The target is an Immunity 22 family protein from Serratia.

Target sequence: MEHMSEFSEHVIKYGVGDIIATGYIDSDTPPVFHPMYDRVYFISGEVIFEFYIDDDGVVNSHLVENISPWFEVDVDDQFSVMSIYSQAFKTEREVKIIAVNYSEEPFSVFIVSYKDGDHENSLYLEPKSFFGFLIS

Starting binder sequence: PYELYRPRSLKVNGIKYLFLYAKSDDGNSLPISVEIDDDGTIYLFAQEDDFSEDDYDELFELVAEYL

Modelled complex:
């Protein structure tokens, strides 16, 4: 959990500039992005935090220098990324991070409390078994 | 007609991405992903069911002028 306290301290100080999902683009017209929430990326200042569910089912994070493909795509599809910021924070506006609540318990929800102007809200990253996050 | 706002740039696997919002006259906002390859060709992407073909063409032209 050393990296979780680092994440918490960093986003309270610098905010969250974006939240990125990795996934693939199909061959439809127009092309459509299909997210894979096994990993979620928080961009804060100039650093990137990769969130994942570890082998014990615990939500964890670490710094990465780059977002890179972590899965193989089918021959007809293409690896890609998309911002999920407004889906996550339910606003396009910049938010102020108030607190981060996390647990070492398996499959426990990860909670980011924030303000959108005067309105307080929470972002939930809920681990669904080992197959990724439900974001609400 | 759309207005683009709040751009954010990211480079992934050597490819440049630009994320922005397109705001329509009725106040609805549409998240847009733009991929820019090495030769400057742009590709527009949406999450599921966000674009019609007419909206895609309009937004593509708007993004091209923005860049």
């Amino acid at each position: 959990m050393e990296h979780m306290s680092e994440f918490s301290e960093h986003v309270i100080k610098y905010g969250v500039g974006d939240i990125i999902a990795t996934g693939y683009i199909d061959s439809d017209t127009p092309p459509v992005f299909h997210p894979m929430y096994d990993r979620v990326y928080f961009i804060s200042g100039e650093v990137i935090f990769e969130f994942y569910i570890d082998d014990d089912g615990v939500v964890n994070s670490h710094l990465v220098e780059n977002i890179s493909p972590w899965f193989e795509v089918d021959v007809d599809d293409q690896f890609s990324v998309m911002s999920i910021y407004s889906q996550a924070f339910k606003t396009e506006r910049e938010v102020k991070i108030i607190a981060v609540n996390y647990s070492e318990e398996p499959f426990s929800v990860f909670i980011v409390s924030y303000k959108d102007g005067d309105h307080e809200n929470s972002l939930y990253l809920e681990p669904k078994s080992f197959f990724g996050f439900l974001i609400s | 007609p759309y207005e683009l706002y709040r751009p954010r740039s990211l480079k992934v696997n050597g490819i440049k991405y630009l994320f922005l919002y397109a705001k329509s006259d009725d106040g609805n906002s549409l998240p847009i992903s733009v991929e820019i390859d090495d030769d400057g060709t742009i590709y527009l992407f949406a999450q599921e069911d966000d674009f019609s073909e007419d909206d895609y063409d309009e937004l593509f032209e708007l993004v091209a002028e923005y860049l």

All structures and binding effects described here are predicted, not measured.

The first trial substitutes F to Y at position 19 of the binder, a change thought to leave it far less able to bind the target. From the binder's third strand, F19 rests against target residues I20, V81, M82 and S83. The variant cannot be placed on the target reliably, so its contacts are unknown. A plausible inference is that this largely nonpolar patch offers the added hydroxyl neither room nor a hydrogen-bond partner. The starting binder remains the parent sequence.

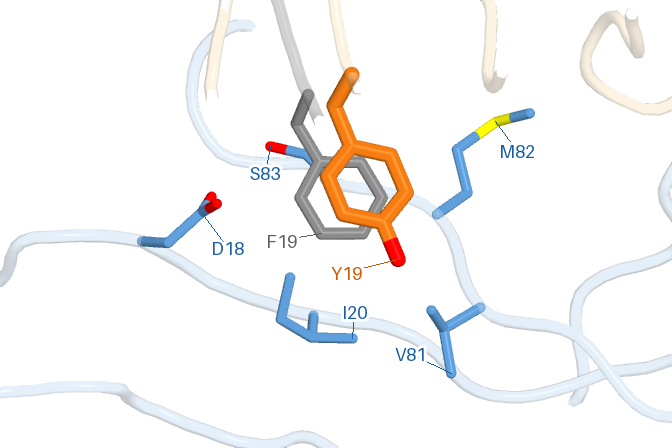
F to Y at position 19, with the old side chain in gray, the new one in orange, and target residues D18, I20, V81, M82 and S83 in blue. Dashes in these pictures mark polar contacts in a single prediction; a bond that most other predictions lack is treated as absent in the text.

The second trial assesses E to V at position 48, and predicted binding is on par with that of the parent sequence. In a binder loop, E48 only grazes target V32 and F33, and valine grazes V32 alone. Nearby, binder Q47 gains a contact with target P35. So peripheral a side chain appears to matter little, whether charged or nonpolar, and the substitution is not kept.

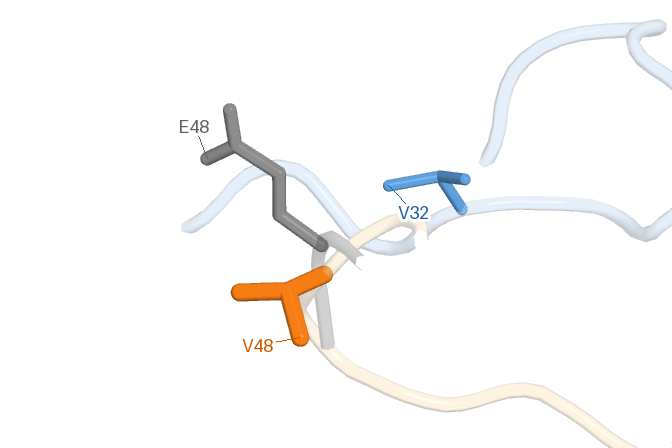
E to V at position 48, beside target V32.

With the parent sequence as the baseline, N to D at position 13 leaves predicted affinity about level in the third trial. Both side chains lie against target P69 from a binder loop. They are nearly identical in shape, which suggests that the contact tolerates a negative charge as long as the fit is preserved. The binder keeps N13.

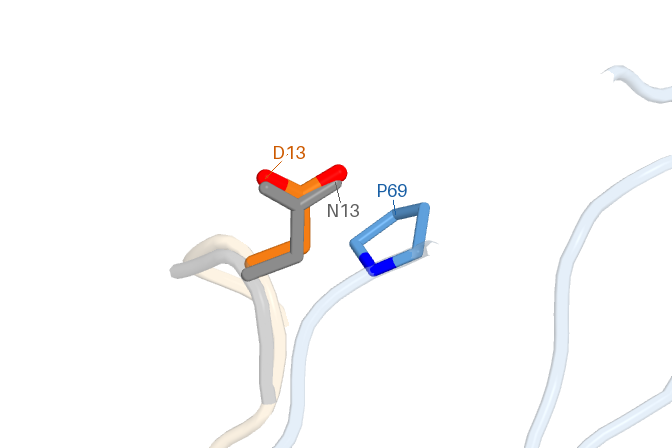
N to D at position 13, beside target P69.

In the fourth trial, R to V at position 6 is expected to leave the binder less able to bind. Binder R6 reaches from a loop to hydrogen-bond with the backbone of target E92, whereas valine, short and lacking a side-chain donor, makes no lasting contact. Binder R8 loses its hydrogen bond to target S83, and binder N13 leaves target P69. New packing of binder R8 against target D18 and Y85, and of binder E53 against target T29, apparently fails to compensate. The arginine stays.

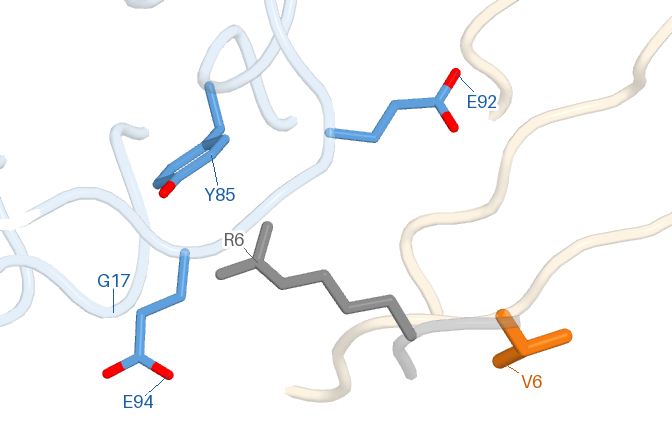
R to V at position 6, with target G17, Y85, E92 and E94.

The fifth trial examines Y to V at position 56, and modelled binding is comparable to that of the parent sequence. Y56, in the binder's helix, leans on target P30, while the smaller valine has no persistent partner on the target. Aromatic rings often stack well on proline, but this pairing seems to contribute little. The parent sequence is unchanged.

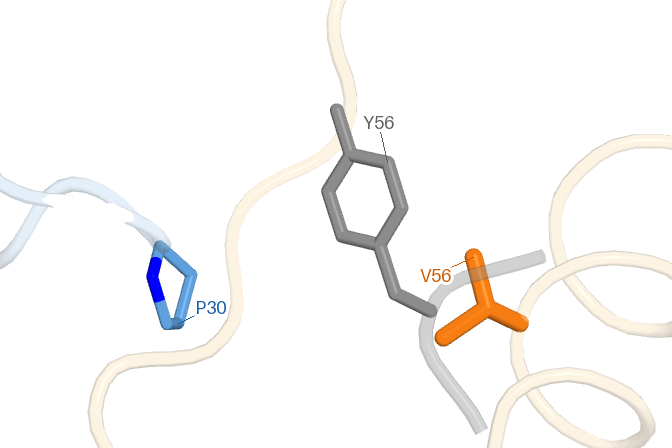
Y to V at position 56, near target P30.

Relative to the parent sequence, Y to L at position 43 raises predicted affinity in the sixth trial. On the binder's fifth strand, tyrosine has no stable contact with the target, whereas leucine settles against target P31. That added nonpolar contact may account for the gain in this background. L43 is carried forward into the new parent sequence.

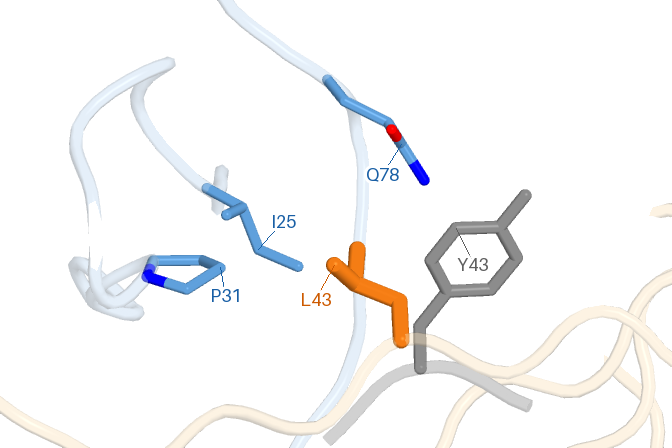
Y to L at position 43, with target I25, P31 and Q78.

The seventh trial applies R to V at position 6 to the new parent sequence, and the variant is thought to be less able to bind. The hydrogen bond to the backbone of target E92 again disappears. So do binder Y5's hydrogen bond to that residue and the packing of binder V12 and N13 on target V81 and P69, respectively. Binder R8 gains contact with target Y85, and binder Y21 a hydrogen bond to target S86. A loss in both backgrounds suggests that R6 helps seat the neighboring part of the binder, and it is retained.

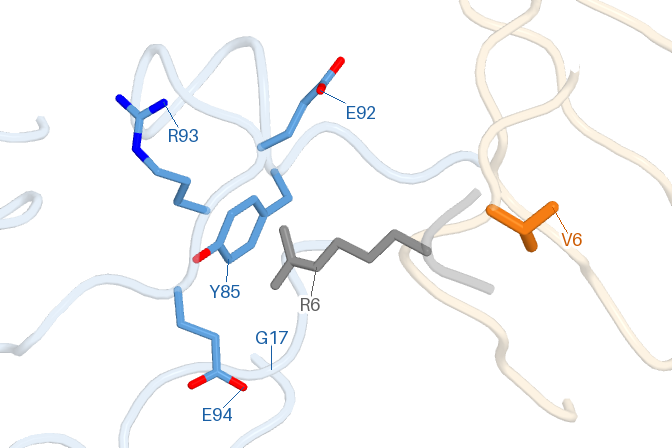
R to V at position 6, with target G17, Y85, E92, R93 and E94.

It is S to Y at position 33 that the eighth trial assesses, and computed binding roughly matches that of the parent sequence. Serine, on the binder's fourth strand, only brushes target V81, M82 and S83. Tyrosine lies across the latter two and hydrogen-bonds to target Q87. Binder Y5, R6 and F45 also gain contacts, with target E92, G17 and M82 respectively. These additions do not explain the level outcome, and the substitution is set aside.

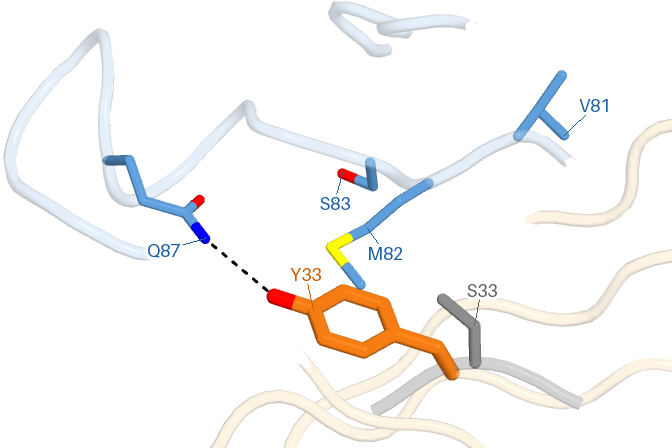
S to Y at position 33, with target V81, M82, S83 and Q87.

In the ninth trial, F to V at position 45 keeps predicted affinity near the baseline of the parent sequence. From the binder's fifth strand, both residues contact target I25, P31 and F33, and valine adds target M82. Binder S33 also meets target M82, binder E35 hydrogen-bonds to target S80, and binder A46 forms a backbone hydrogen bond with target P31. A closer approach of the binder's sheet may offset the loss of the ring. The binder keeps F45.

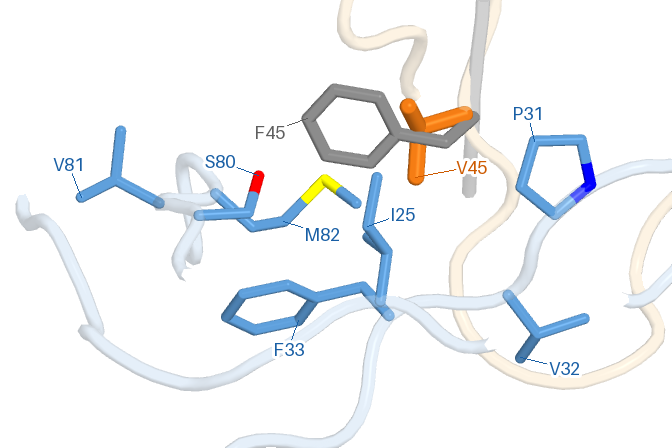
F to V at position 45, among target residues including I25, P31, F33 and M82.

The variant in the tenth trial, A to T at position 46, is expected to be better able to bind the target. On the binder's fifth strand, either residue makes a backbone-to-backbone hydrogen bond with target F33. With threonine, binder Q47 also packs against target F33, while binder Y5 loses its hydrogen bond to target E92. Beta-branched residues favor an extended backbone, so threonine may steady the strand where it pairs with the target. T46 joins L43 in the parent sequence.

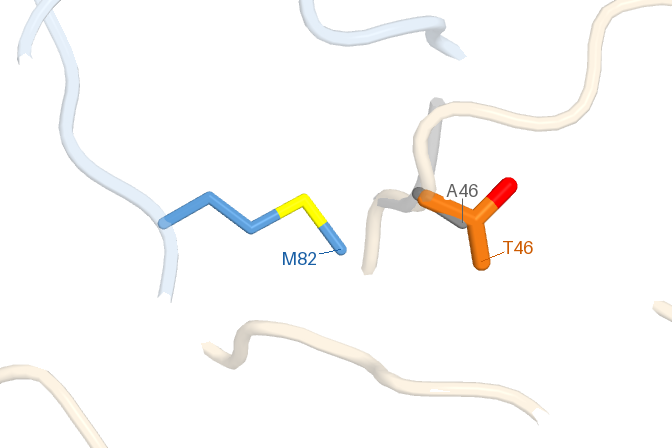
A to T at position 46, with target M82.

The eleventh trial concerns Y to H at position 21, and predicted binding is far weaker than that of the parent sequence. Y21, on the binder's third strand, hydrogen-bonds to the backbone of target S86 and sits against target S86 and E92. Histidine touches both and still makes a hydrogen bond to S86, while binder F45 gains contact with target V81. Such similar contacts do not explain so large a loss. The substitution is discarded.

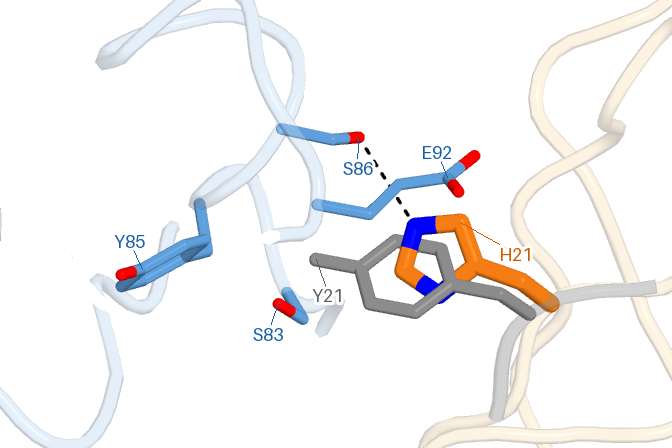
Y to H at position 21, with target S83, Y85, S86 and E92.

Against the same parent sequence, S to N at position 29 holds computed affinity about steady in the twelfth trial. Serine, on the binder's fourth strand, hydrogen-bonds to target E92, and asparagine packs against that residue instead. The two interactions seem to be of similar worth here, and the binder keeps S29.

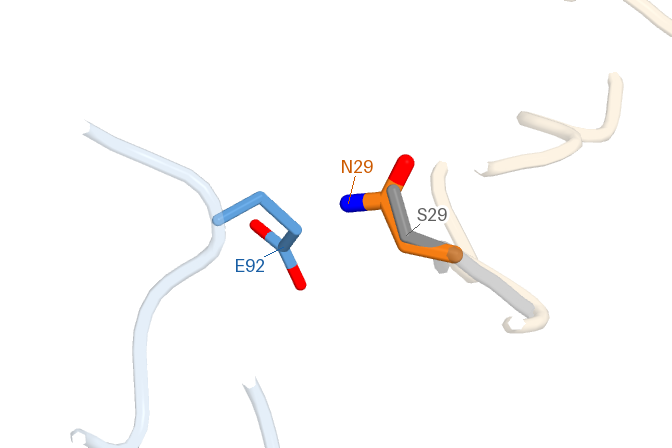
S to N at position 29, beside target E92.

In the thirteenth trial, Y to E at position 21 is thought to leave the binder about as able to bind as before. Glutamate hydrogen-bonds to target S86, though it no longer packs against it, and stays in contact with target E92 despite their like charges. An aromatic ring therefore appears dispensable at this position. The substitution is not adopted.

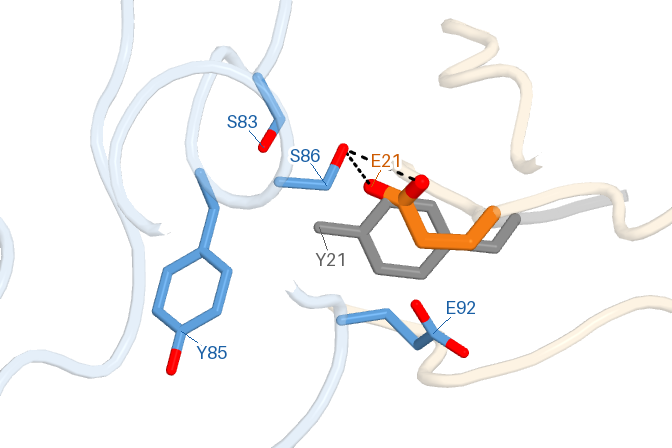
Y to E at position 21, with target S83, Y85, S86 and E92.

The fourteenth trial assesses Y to I at position 21, and modelled binding is on par with that of the parent sequence. Isoleucine keeps the contact with target E92 but cannot hydrogen-bond to target S86 through its side chain. Neither that bond nor the ring seems essential, so the penalty for histidine looks particular to that residue and remains unexplained. Binder Y21 stays.

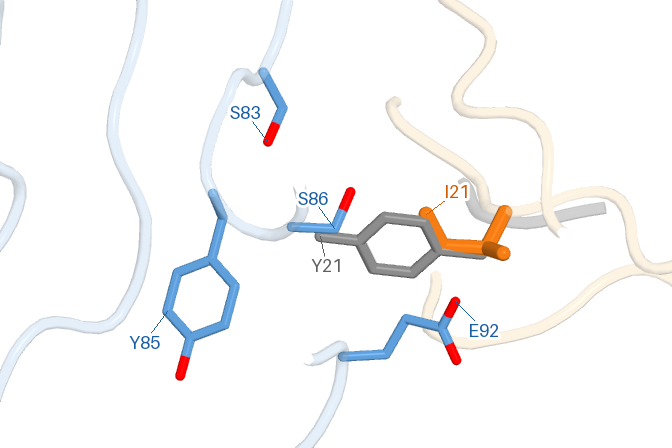
Y to I at position 21, with target S83, Y85, S86 and E92.

With the parent sequence as the baseline, L to Y at position 43 leaves predicted affinity little changed in the fifteenth trial. This restores the starting residue, now alongside binder T46. Leucine contacts target P31, and tyrosine, which earlier had no stable partner, now reaches both target I25 and P31. Engaging this patch may matter more than which side chain does so, making leucine's advantage dependent on the surrounding sequence. L43 remains.

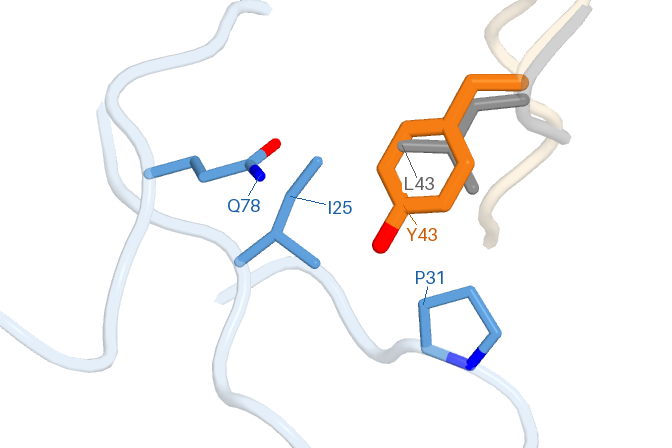
L to Y at position 43, with target I25, P31 and Q78.

In the sixteenth trial, F to L at position 51 is predicted to leave the binder better able to bind the target. Both residues only skim target P30 from a binder loop, so the contacts do not account for the gain. The smaller side chain might suit the loop's own conformation, though this is conjecture. L51 enters the parent sequence.

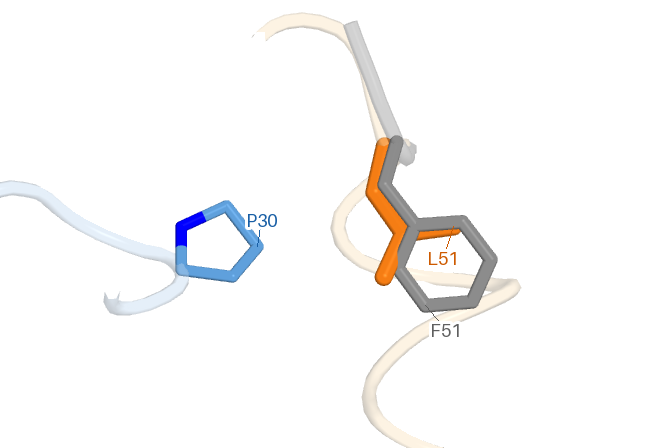
F to L at position 51, near target P30.

The seventeenth trial examines F to L at position 19, and computed binding is weaker than that of the parent sequence. Where phenylalanine packs against target I20, V81, M82 and S83, leucine makes only glancing contact with target D18, I20, V81 and S83. Binder R8 shifts its hydrogen bond from target S83 to the backbone of target G17. Binder Y21 gives up packing on target E92 and bonds to target S83, and binder P31 meets target M82. Leucine is nonpolar but probably lacks the breadth to cover this patch, and F19 is retained.

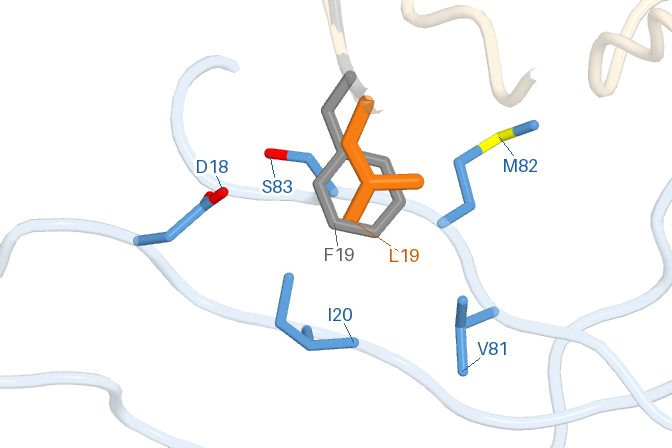
F to L at position 19, with target D18, I20, V81, M82 and S83.

The best design carries Y to L at position 43, A to T at position 46 and F to L at position 51. It is predicted to bind far better than the starting binder, and its interface is modelled with confidence.

Final binder sequence: PYELYRPRSLKVNGIKYLFLYAKSDDGNSLPISVEIDDDGTILLFTQEDDLSEDDYDELFELVAEYL

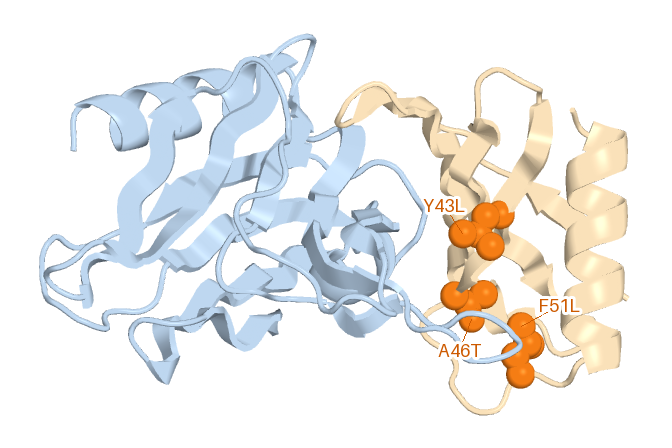
The final complex, with the target in pale blue, the binder in pale orange, and the side chains that differ from the start as orange spheres.

The predictions favor a binder that covers the nonpolar surface of this target's strands and secures the margins with polar contacts. Binder position 19, over target I20, V81, M82 and S83, does best with a broad ring lacking a hydroxyl. Position 6 does better with arginine, which can donate a hydrogen bond to the backbone of target E92, than with valine. In the final model, binder L10, V12 and Y17 extend the nonpolar contact, binder R8 forms a salt bridge with target D18, and binder E35 hydrogen-bonds to target Q78, although no substitution tests these positions.

Near target I25, P30, P31 and F33, the predictions favor a binder with a hydrophobic side chain at position 43 that reaches the target, threonine at position 46 where the backbones pair, and leucine over phenylalanine at position 51. Position 45 accepts either phenylalanine or valine, and positions 13, 29, 33, 48 and 56 each tolerate the one alternative tried. Position 21 accepts tyrosine, glutamate or isoleucine. The substitutions the predictions disfavor are tyrosine at position 19 and histidine at position 21 above all, followed by leucine at position 19 and valine at position 6.